# An antibody Fv against a heavy-metal-associated domain

The target was a heavy-metal-associated domain-containing protein from Georgenia, and the sequence used may represent one domain of it. The binding site spanned two helices and the neighboring loops and strand.

Target sequence: MTTTAATRSVFRAEGFSCPSCVAAIEKQVGRLPGVAGVSVKFASGRVEVDHLPDVVTTDEIVTAIGRAGYKAALSAF

Starting Fv: VH: EVQLVESGGGLVQPGGSLRLSCAASGLTLSYNYMRWVRQAPGKGLEWVSLIRILGKTHYADSVKGRFIISRHNSKNILYLQMNSLRAEDTAVYFCARVQGLFDKEVWGQGTAVTVSA VL: DIQLTQSPSFLSASVGDRVTITCRASQGIGKWLAWYQQKPGRAPKLLIYAASNLESGVPSRFSGSGSGTVFTLTISSLQPEDFATYYCQQKYGKSGTFGQGTKLEIK

In silico complex, binder last:
């Protein structure tokens, strides 16, 4: 019986000016429990996060990206 | 570098109240999931409570309705308000930062609470 | 809540022995399981995270395996400093529950 499965959520972050923002976002999001992986595409601002939604929600991920200095919103793509 | 220091433990009568504090340095509490874990004398570890980065809280069934986890972000202090204390709440209480993908788990050294008639 | 049951609850072994401790979860938890060592009067120390990853600074004689519902912690050649109580913890749910512990004593 499974109550929670890992999910991939996609966000778009704005304000990228250099490659160091990749590491900043990865650090802030990756510190959240229940995150299995973070992938940041510098050119598009696309942030993909594999996570357990019962442990860490998309709103918390958006907040963590904001803590890295970048505004973000959940994206369909 | 990262350090958690618990305080506020002591002796209290059944039905009494006590507030534990966990002062954090080298980390920002509001950026981290923080938890309380307790250990009764000679017994195992028991998860007590969790506070998430947006402030949502979770509690073990054994303490739900009696204990309140909270934090003061500008002071960087985590709290556990313990009300309606019972003998079975006697334990050492640890605060901890929950491990993330890139961050080590950090524990305090604990503060002792004794609930005795 | 997700329940974790450790076996054995108590283990007596000699220096140099290979010991194995098992943790069983009440539901599938993927690889979201951690192992801790605790000595009397001290905070727990993380040994293994995500079922099989060794925390930095932990001796290589410690290893973890398993996924789903059954997990093992193995000490390949027991040292005097390894006498302690060992706990598993699930990190799959919001509660973060622990197993009841396994006390490892020297014989």
């Amino acid at each position: 019986m499974t109550t929670t499965a890992a999910t991939r959520s996609v966000f778009r972050a704005e304000g990228f000016s250099c490659p160091s923002c990749v590491a900043a976002i990865e650090k802030q999001v990756g510190r959240l429990p229940g995150v299995a992986g973070v992938s940041v595409k510098f050119a598009s601002g696309r942030v993909e996060v594999d996570h357990l939604p019962d442990v860490v929600t998309t709103d918390e991920i958006v907040t963590a990206i904001g803590r890295a200095g970048y505004k973000a919103a959940l994206s369909a793509f | 570098e990262v350090q958690l220091v618990e305080s506020g433990g002591g002796l209290v009568q059944p039905g009494g109240s006590l507030r534990l504090s966990c002062a954090a340095s080298g980390l920002t509490l509001s950026y981290n999931y923080m938890r309380w874990v307790r250990q009764a004398p000679g017994k195992g570890l028991e998860w007590v409570s969790l506070i998430r980065i947006l402030g949502k809280t979770h509690y073990a069934d054994s303490v739900k309705g009696r204990f309140i986890i909270s934090r003061h972000n500008s002071k960087n202090i985590l709290y556990l308000q313990m009300n309606s204390l019972r003998a079975e709440d006697t334990a050492v209480y640890f605060c901890a930062r929950v491990q993330g993908l890139f961050d080590k788990e950090v524990w305090g050294q604990g503060t002792a609470v004794t609930v005795s008639a | 809540d997700i329940q974790l049951t450790q076996s054995p609850s108590f283990l007596s072994a000699s220096v140099g022995d290979r010991v194995t401790i098992t943790c069983r979860a009440s539901q599938g938890i993927g690889k979201w399981l951690a192992w801790y060592q605790q000595k009397p009067g001290r905070a727990p120390k993380l040994l293994i995270y995500a079922a099989s990853n060794l925390e930095s600074g932990v001796p290589s004689r410690f290893s973890g395996s398993g996924s789903g519902t059954v997990f093992t912690l193995t000490i390949s050649s027991l040292q005097p400093e390894d006498f302690a109580t060992y706990y598993c913890q699930q990190k799959y749910g919001k509660s973060g529950t622990f197993g009841q512990g396994t006390k490892l004593e020297i014989k």

All structures and outcomes were computed with a model, and none was measured. Numbering is sequential along each chain. Binder residues carry the label VH or VL, and unlabeled residues belong to the target. Each step was made on the current lead and compared with it.

## CDR-H3 and the VL edge

Step 1 combined VH G100N/F102A with VL Y92I. VH Gly100 had grazed Gly30, Arg31 and Leu32, VH Phe102 had rested against Glu26 and Gly30, and VL Tyr92 against Leu52. The calculation disfavored the variant. VH Asn100 and VH Ala102 made backbone-directed hydrogen bonds to Arg31 and Gly30, respectively, but VL Ile92 shifted to Thr2 and Thr4, and VL Trp32 left Gly34 and Ala36. The lost aromatic packing probably outweighed the new bonds.

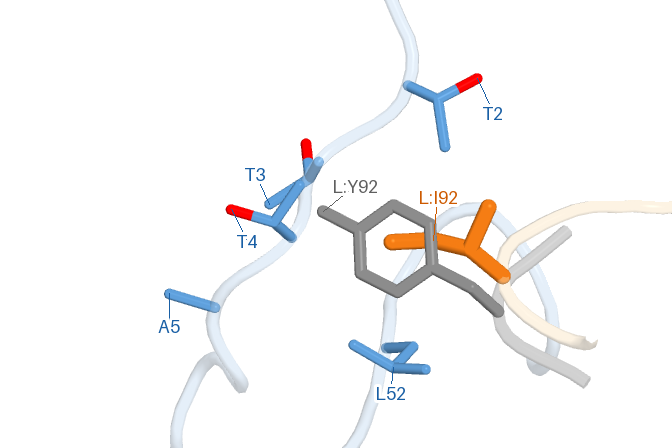
VL Y92I near Thr2, Thr4 and Leu52, with the old side chain gray, the new one orange and target residues blue. In every panel, a dashed line is a polar contact in that particular model; the discussion ignores those that don't recur across predictions.

Step 2 paired VH Y31N with VL W32A. The tyrosine had lain against Arg67, and the tryptophan had covered Gly34, Ala36 and Leu52. By the model, this variant was less likely to bind. It could not be placed reliably, perhaps because broad rings had been removed from both sides of the interface.

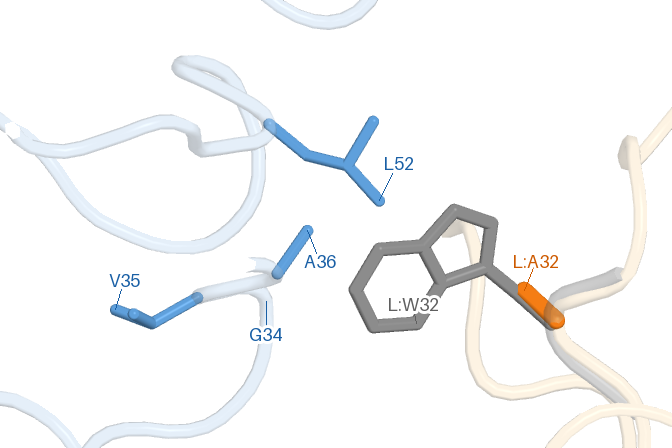
VL W32A, laid onto the earlier design's pose, beside Gly34, Val35, Ala36 and Leu52.

## The VH loops and the target's helices

Step 3 introduced VH Y31N/Y33D and VL Y92L. VH Tyr33 had contacted Leu32, Pro33 and Glu60, hydrogen-bonding to Glu60 and the Val55 backbone, while the other tyrosines met Arg67 and Leu52. The variant was strongly disfavored by the calculation, and its pose was uncertain. Aspartate lacks tyrosine's reach and might also have repelled Glu60.

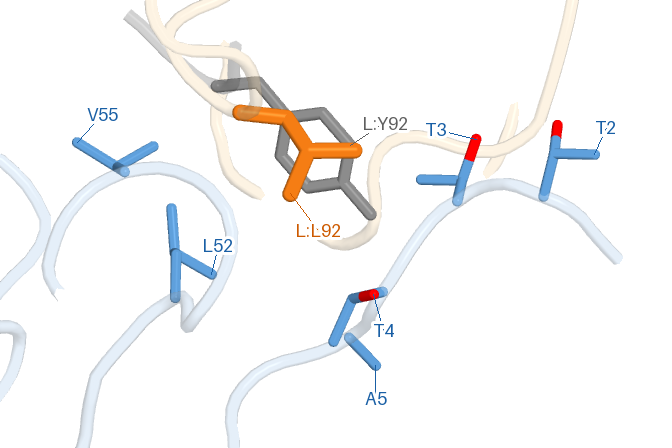
VL Y92L near Thr4, Leu52 and Val55.

In step 4, VH R52K/L101Y replaced an arginine bonded to Glu60 and the Val55 backbone, and a leucine that touched Gly30 and Ala36, with a backbone hydrogen bond to the former. Predicted binding fell sharply. No dependable pose emerged, so crowding by the larger tyrosine remained only a possible cause.

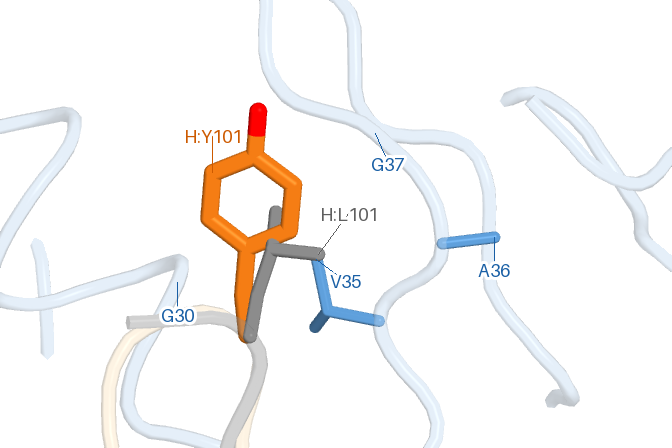
VH L101Y beside Gly30, Val35, Ala36 and Gly37.

Step 5 tried VH Y31E/Y33W/D103Y, changing the tyrosines at Arg67 and Glu60 and an aspartate that formed a salt bridge with Arg31. The model found binding much less likely and settled on no clear arrangement. Tryptophan is aromatic, but it may have failed to reproduce the bonds made by the VH Tyr33 hydroxyl.

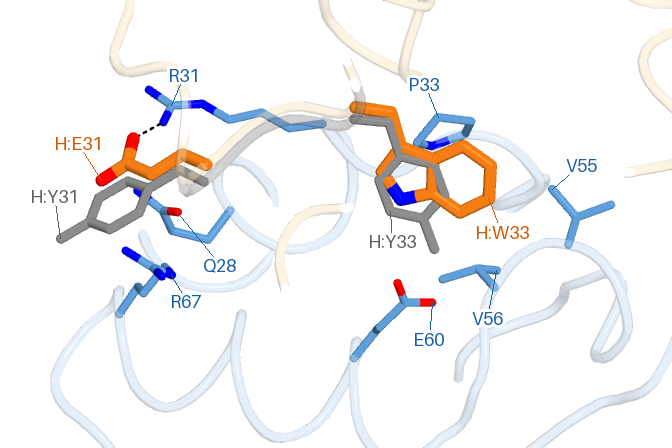
VH Y33W and Y31E near Pro33, Val55, Glu60 and Arg67.

Step 6 joined VH D103G to VL K94R. The aspartate had paired with Arg31, and the lysine had only brushed Asp54. The calculation favored this variant, which became the current lead. Both new residues made only faint contact, but VH Phe102 gained a backbone hydrogen bond with Gly30. Glycine's flexibility may have let the loop settle against the helix, although the VL substitution could have contributed.

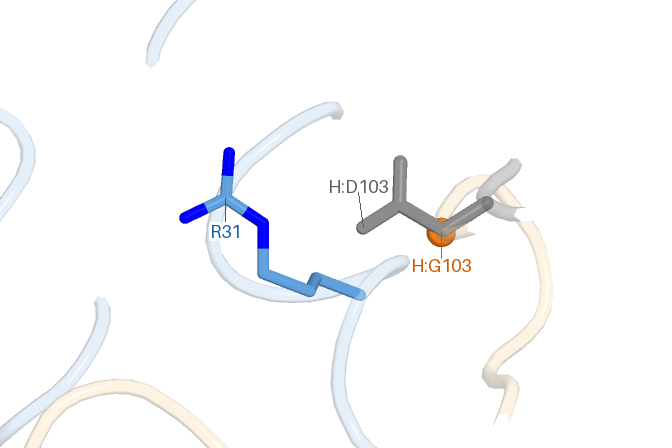
VH D103G beside Arg31.

## The central loop and its flanks

Step 7 made VH Y33V/L54V and VL Y92L. VH Tyr33 had bridged Val55 and Glu60, and VH Leu54 had lain across Asp59, Glu60 and Thr63. VL Tyr92, still against Leu52, also bonded to the Thr4 backbone in this lead. Binding became far less likely, by the model, and no trustworthy pose was found. The smaller nonpolar side chains presumably sacrificed both reach and hydrogen bonding.

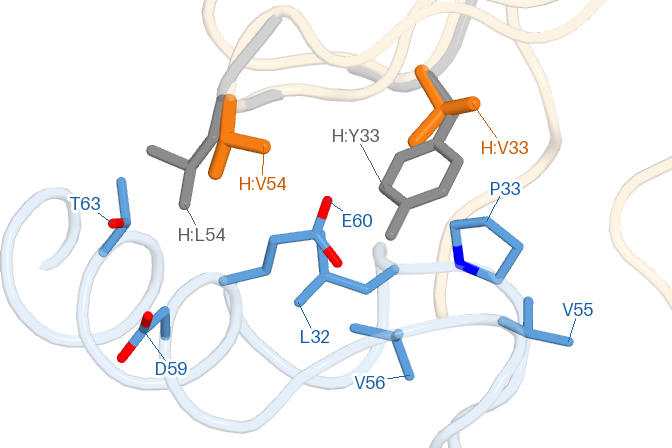
VH L54V and Y33V, laid onto the earlier design's pose, near Pro33, Val55, Asp59, Glu60 and Thr63.

Step 8 changed the same two tyrosines through VH Y33L and VL Y92N, and the calculation heavily disfavored the result. VH Leu33 retained only Pro33, while VL Asn92 merely skimmed Thr4, Leu52 and Val55. VL Trp32 also lost Val35. The tyrosines thus appeared to supply a combination of packing and hydrogen bonding that neither replacement offered.

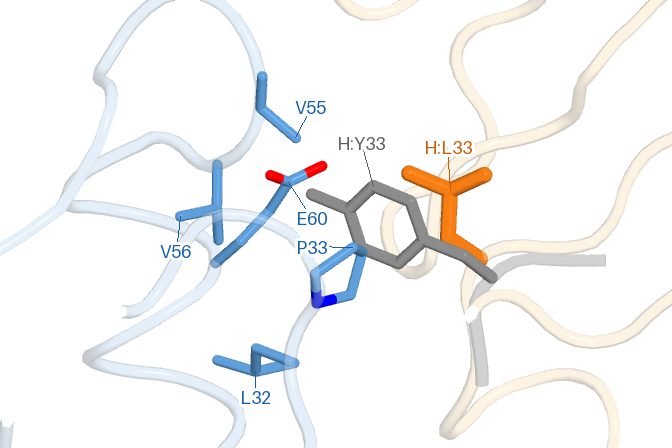
VH Y33L among Leu32, Pro33, Val55 and Glu60.

Step 9 combined VH G100I with VL W32Y/Y92L. In the current lead, the glycine made a backbone hydrogen bond with Arg31, the tryptophan spanned Gly34 through Ala36 and Leu52, and the tyrosine met Thr4 and Leu52. The variant was much less likely to bind, by the model, and its position was unresolved. Isoleucine may have crowded the close backbone approach while the VL substitutions reduced coverage.

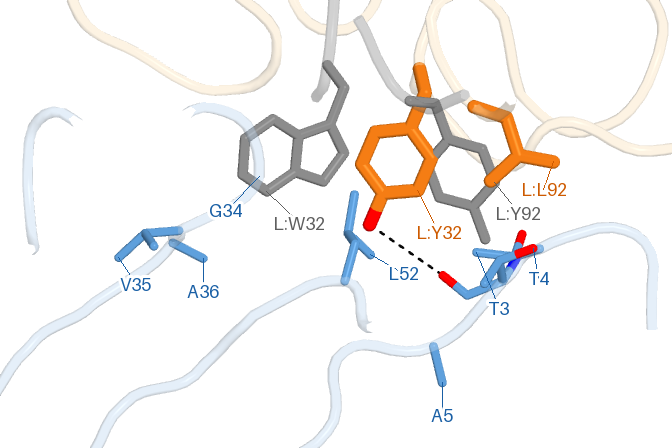
VL W32Y and Y92L near Thr4, Gly34, Val35, Ala36 and Leu52.

In step 10, VH R52N/L54G altered the arginine bound to Val55 and Glu60 and the leucine on Asp59, Glu60 and Thr63. The calculation strongly disfavored the pair and gave no reliable complex. Glycine would have left that helix surface uncovered, a plausible cost.

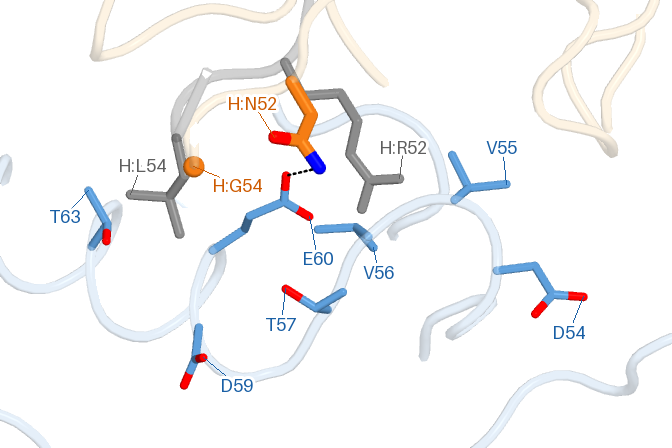
VH R52N and L54G near Val55, Asp59, Glu60 and Thr63.

## The helix faces and the rim of the site

Step 11 tested VH S30A/N32S/F102Q. The serine's backbone had bonded to Arg67, the asparagine had grazed Arg31, and the phenylalanine had covered Glu26, Lys27 and Gly30. The model rated binding less likely. VH Ala30 and VH Ser32 made no lasting contact, VH Gln102 kept only Gly30, including the backbone bond, and VH Ile53 lost Leu32. These scattered losses probably added up.

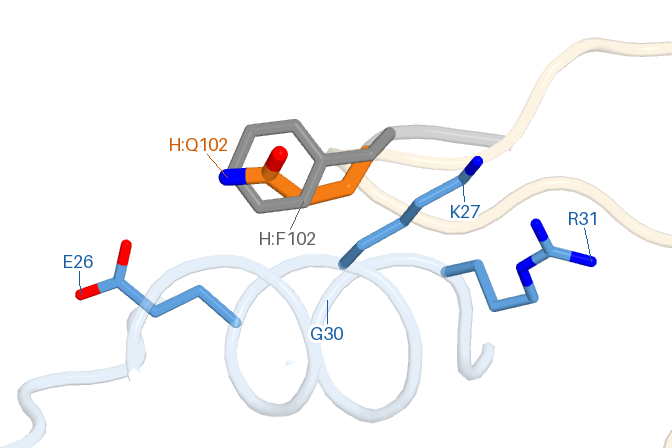
VH F102Q beside Glu26, Lys27, Gly30 and Arg31.

Step 12 brought together VH V98S/G103D and VL Y92W, at residues that had touched Pro33, skimmed Gly30 and Arg31, and engaged Thr4 and Leu52, respectively. It was disfavored by a wide margin in the calculation. VH Ser98 still met Pro33, and the salt bridge to Arg31 returned, but VH Phe102 lost its backbone bond with Gly30. VL Trp92 preserved packing without the Thr4 bond, and VL Trp32 lost Val35. As in step 6, the backbone fit seemed to matter more than the charge pair.

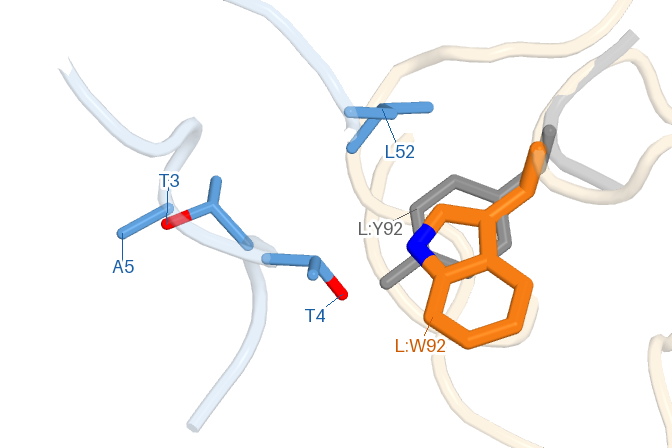
VL Y92W near Thr3, Thr4, Ala5 and Leu52.

Step 13 made VH R52E/G103A and VL Y92G, replacing the arginine at Val55 and Glu60, the glycine near Gly30 and Arg31, and the tyrosine at Thr4 and Leu52. The modelled likelihood of binding dropped steeply, and the pose was indeterminate. Repulsion from Glu60 and removal of the VL ring were both plausible causes.

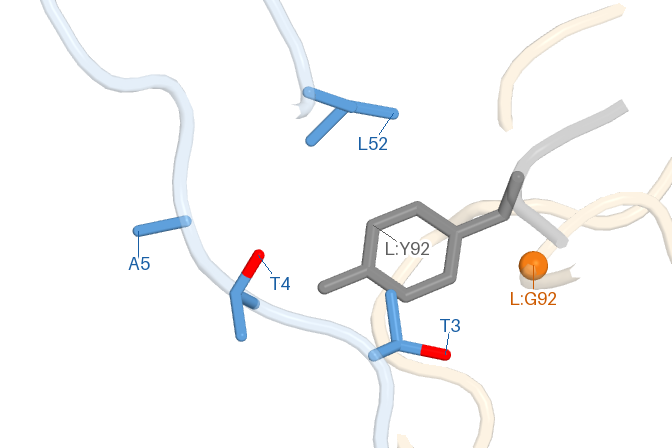
VL Y92G near Thr3, Thr4, Ala5 and Leu52.

Step 14 paired VH F102Y with VL G93S. The phenylalanine had covered Glu26, Lys27 and Gly30, and the glycine had lightly touched Val55. Favored by the calculation, this variant became the current lead. The contacts were essentially unchanged and did not explain the gain.

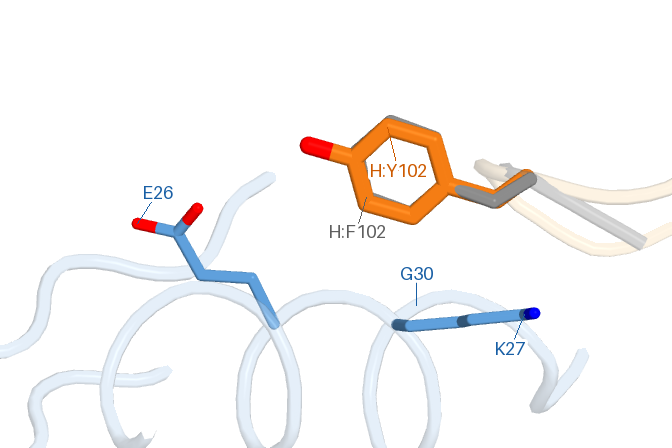
VH F102Y beside Glu26, Lys27 and Gly30.

Step 15 introduced VH R52S/Q99G/Y102T. The arginine had bonded to Val55 and Glu60, the glutamine had brushed Pro33, and the tyrosine had lain over Glu26, Lys27 and Gly30. By the model, the variant was more likely to bind, and it was carried forward. VH Ser52 hydrogen-bonded to Glu60, as now did the backbones of VH Ile53 and VH Leu54, and VH Ile53 reached Ala64. VH Gly99 only grazed Arg31 and Pro33. VH Thr102 kept the Gly30 bond and added bonds to the Lys27 and Arg31 backbones. Small hydroxyl-bearing residues may have let both loops approach more closely, though no substitution was tested alone.

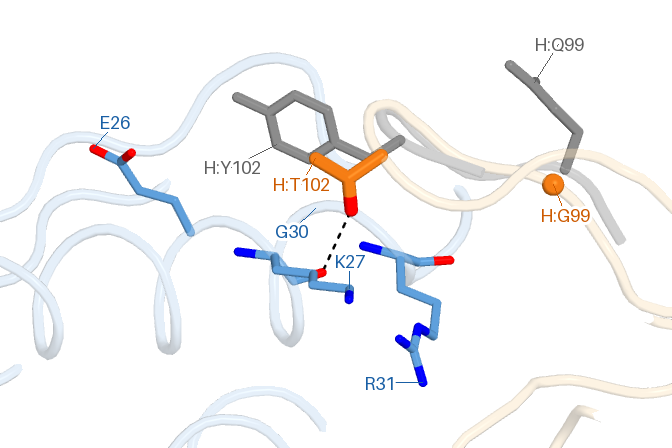
VH Y102T and Q99G near Glu26, Lys27, Gly30 and Arg31.

Step 16 tried VH S30M/L54F. The serine's backbone had bonded to Arg67, and the leucine had covered Asp59, Glu60 and Thr63 while bonding to Glu60 through its backbone. The calculation strongly disfavored the variant. VH Met30 made no persistent contact, and although VH Phe54 touched the same residues, its backbone bond to Glu60 and that of VH Ile53 disappeared. The larger ring may have displaced the loop.

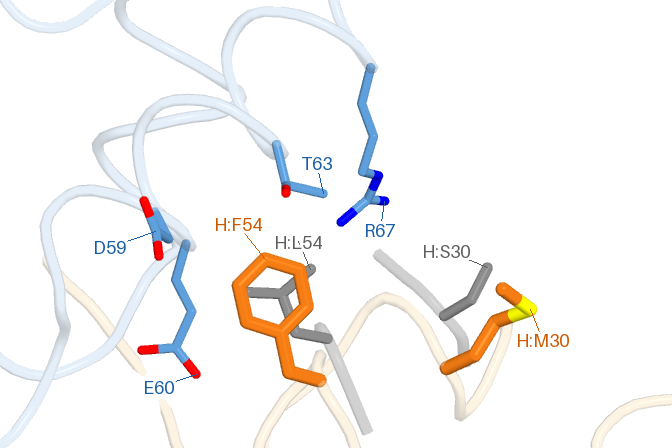
VH L54F and S30M near Asp59, Glu60, Thr63 and Arg67.

## The whole interface

The best design came from step 15 and carried VH R52S/Q99G/F102T/D103G and VL G93S/K94R. By the model, it was far more likely to bind than the starting Fv, and its interface was predicted with confidence.

Final Fv: VH: EVQLVESGGGLVQPGGSLRLSCAASGLTLSYNYMRWVRQAPGKGLEWVSLISILGKTHYADSVKGRFIISRHNSKNILYLQMNSLRAEDTAVYFCARVGGLTGKEVWGQGTAVTVSA VL: DIQLTQSPSFLSASVGDRVTITCRASQGIGKWLAWYQQKPGRAPKLLIYAASNLESGVPSRFSGSGSGTVFTLTISSLQPEDFATYYCQQKYSRSGTFGQGTKLEIK

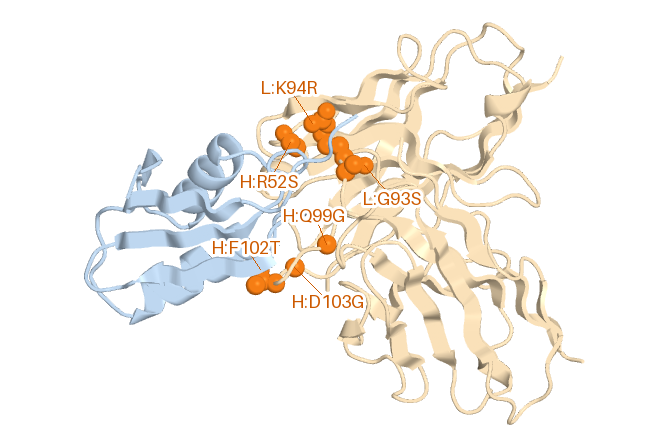
The final complex, with the target pale blue, the binder pale orange and side chains that differ from the start shown as orange spheres.

The predictions favored surrounding Glu60 with hydrogen-bond donors: VH Tyr33, a small VH Ser52, and the backbones of VH Ile53 and VH Leu54, whose aliphatic side chains covered the helix. At the other helix, they favored a close backbone fit around Gly30 and Arg31, with glycines at VH 99, 100 and 103, leucine at VH 101 and threonine at VH 102. Aromatic residues held the flanks, with VH Tyr31 against Arg67 and VL Trp32 and VL Tyr92 around Leu52.

Because substitutions always came in groups, individual preferences remained inferences. The predictions argued against replacing those aromatics or VH Tyr33, resizing VH Leu54, losing the VH Ser30 backbone bond to Arg67, or placing acidic side chains near Glu60. Salt bridges appeared dispensable, since the favored design gave up both of the original ones and gained hydrogen bonds involving the backbone.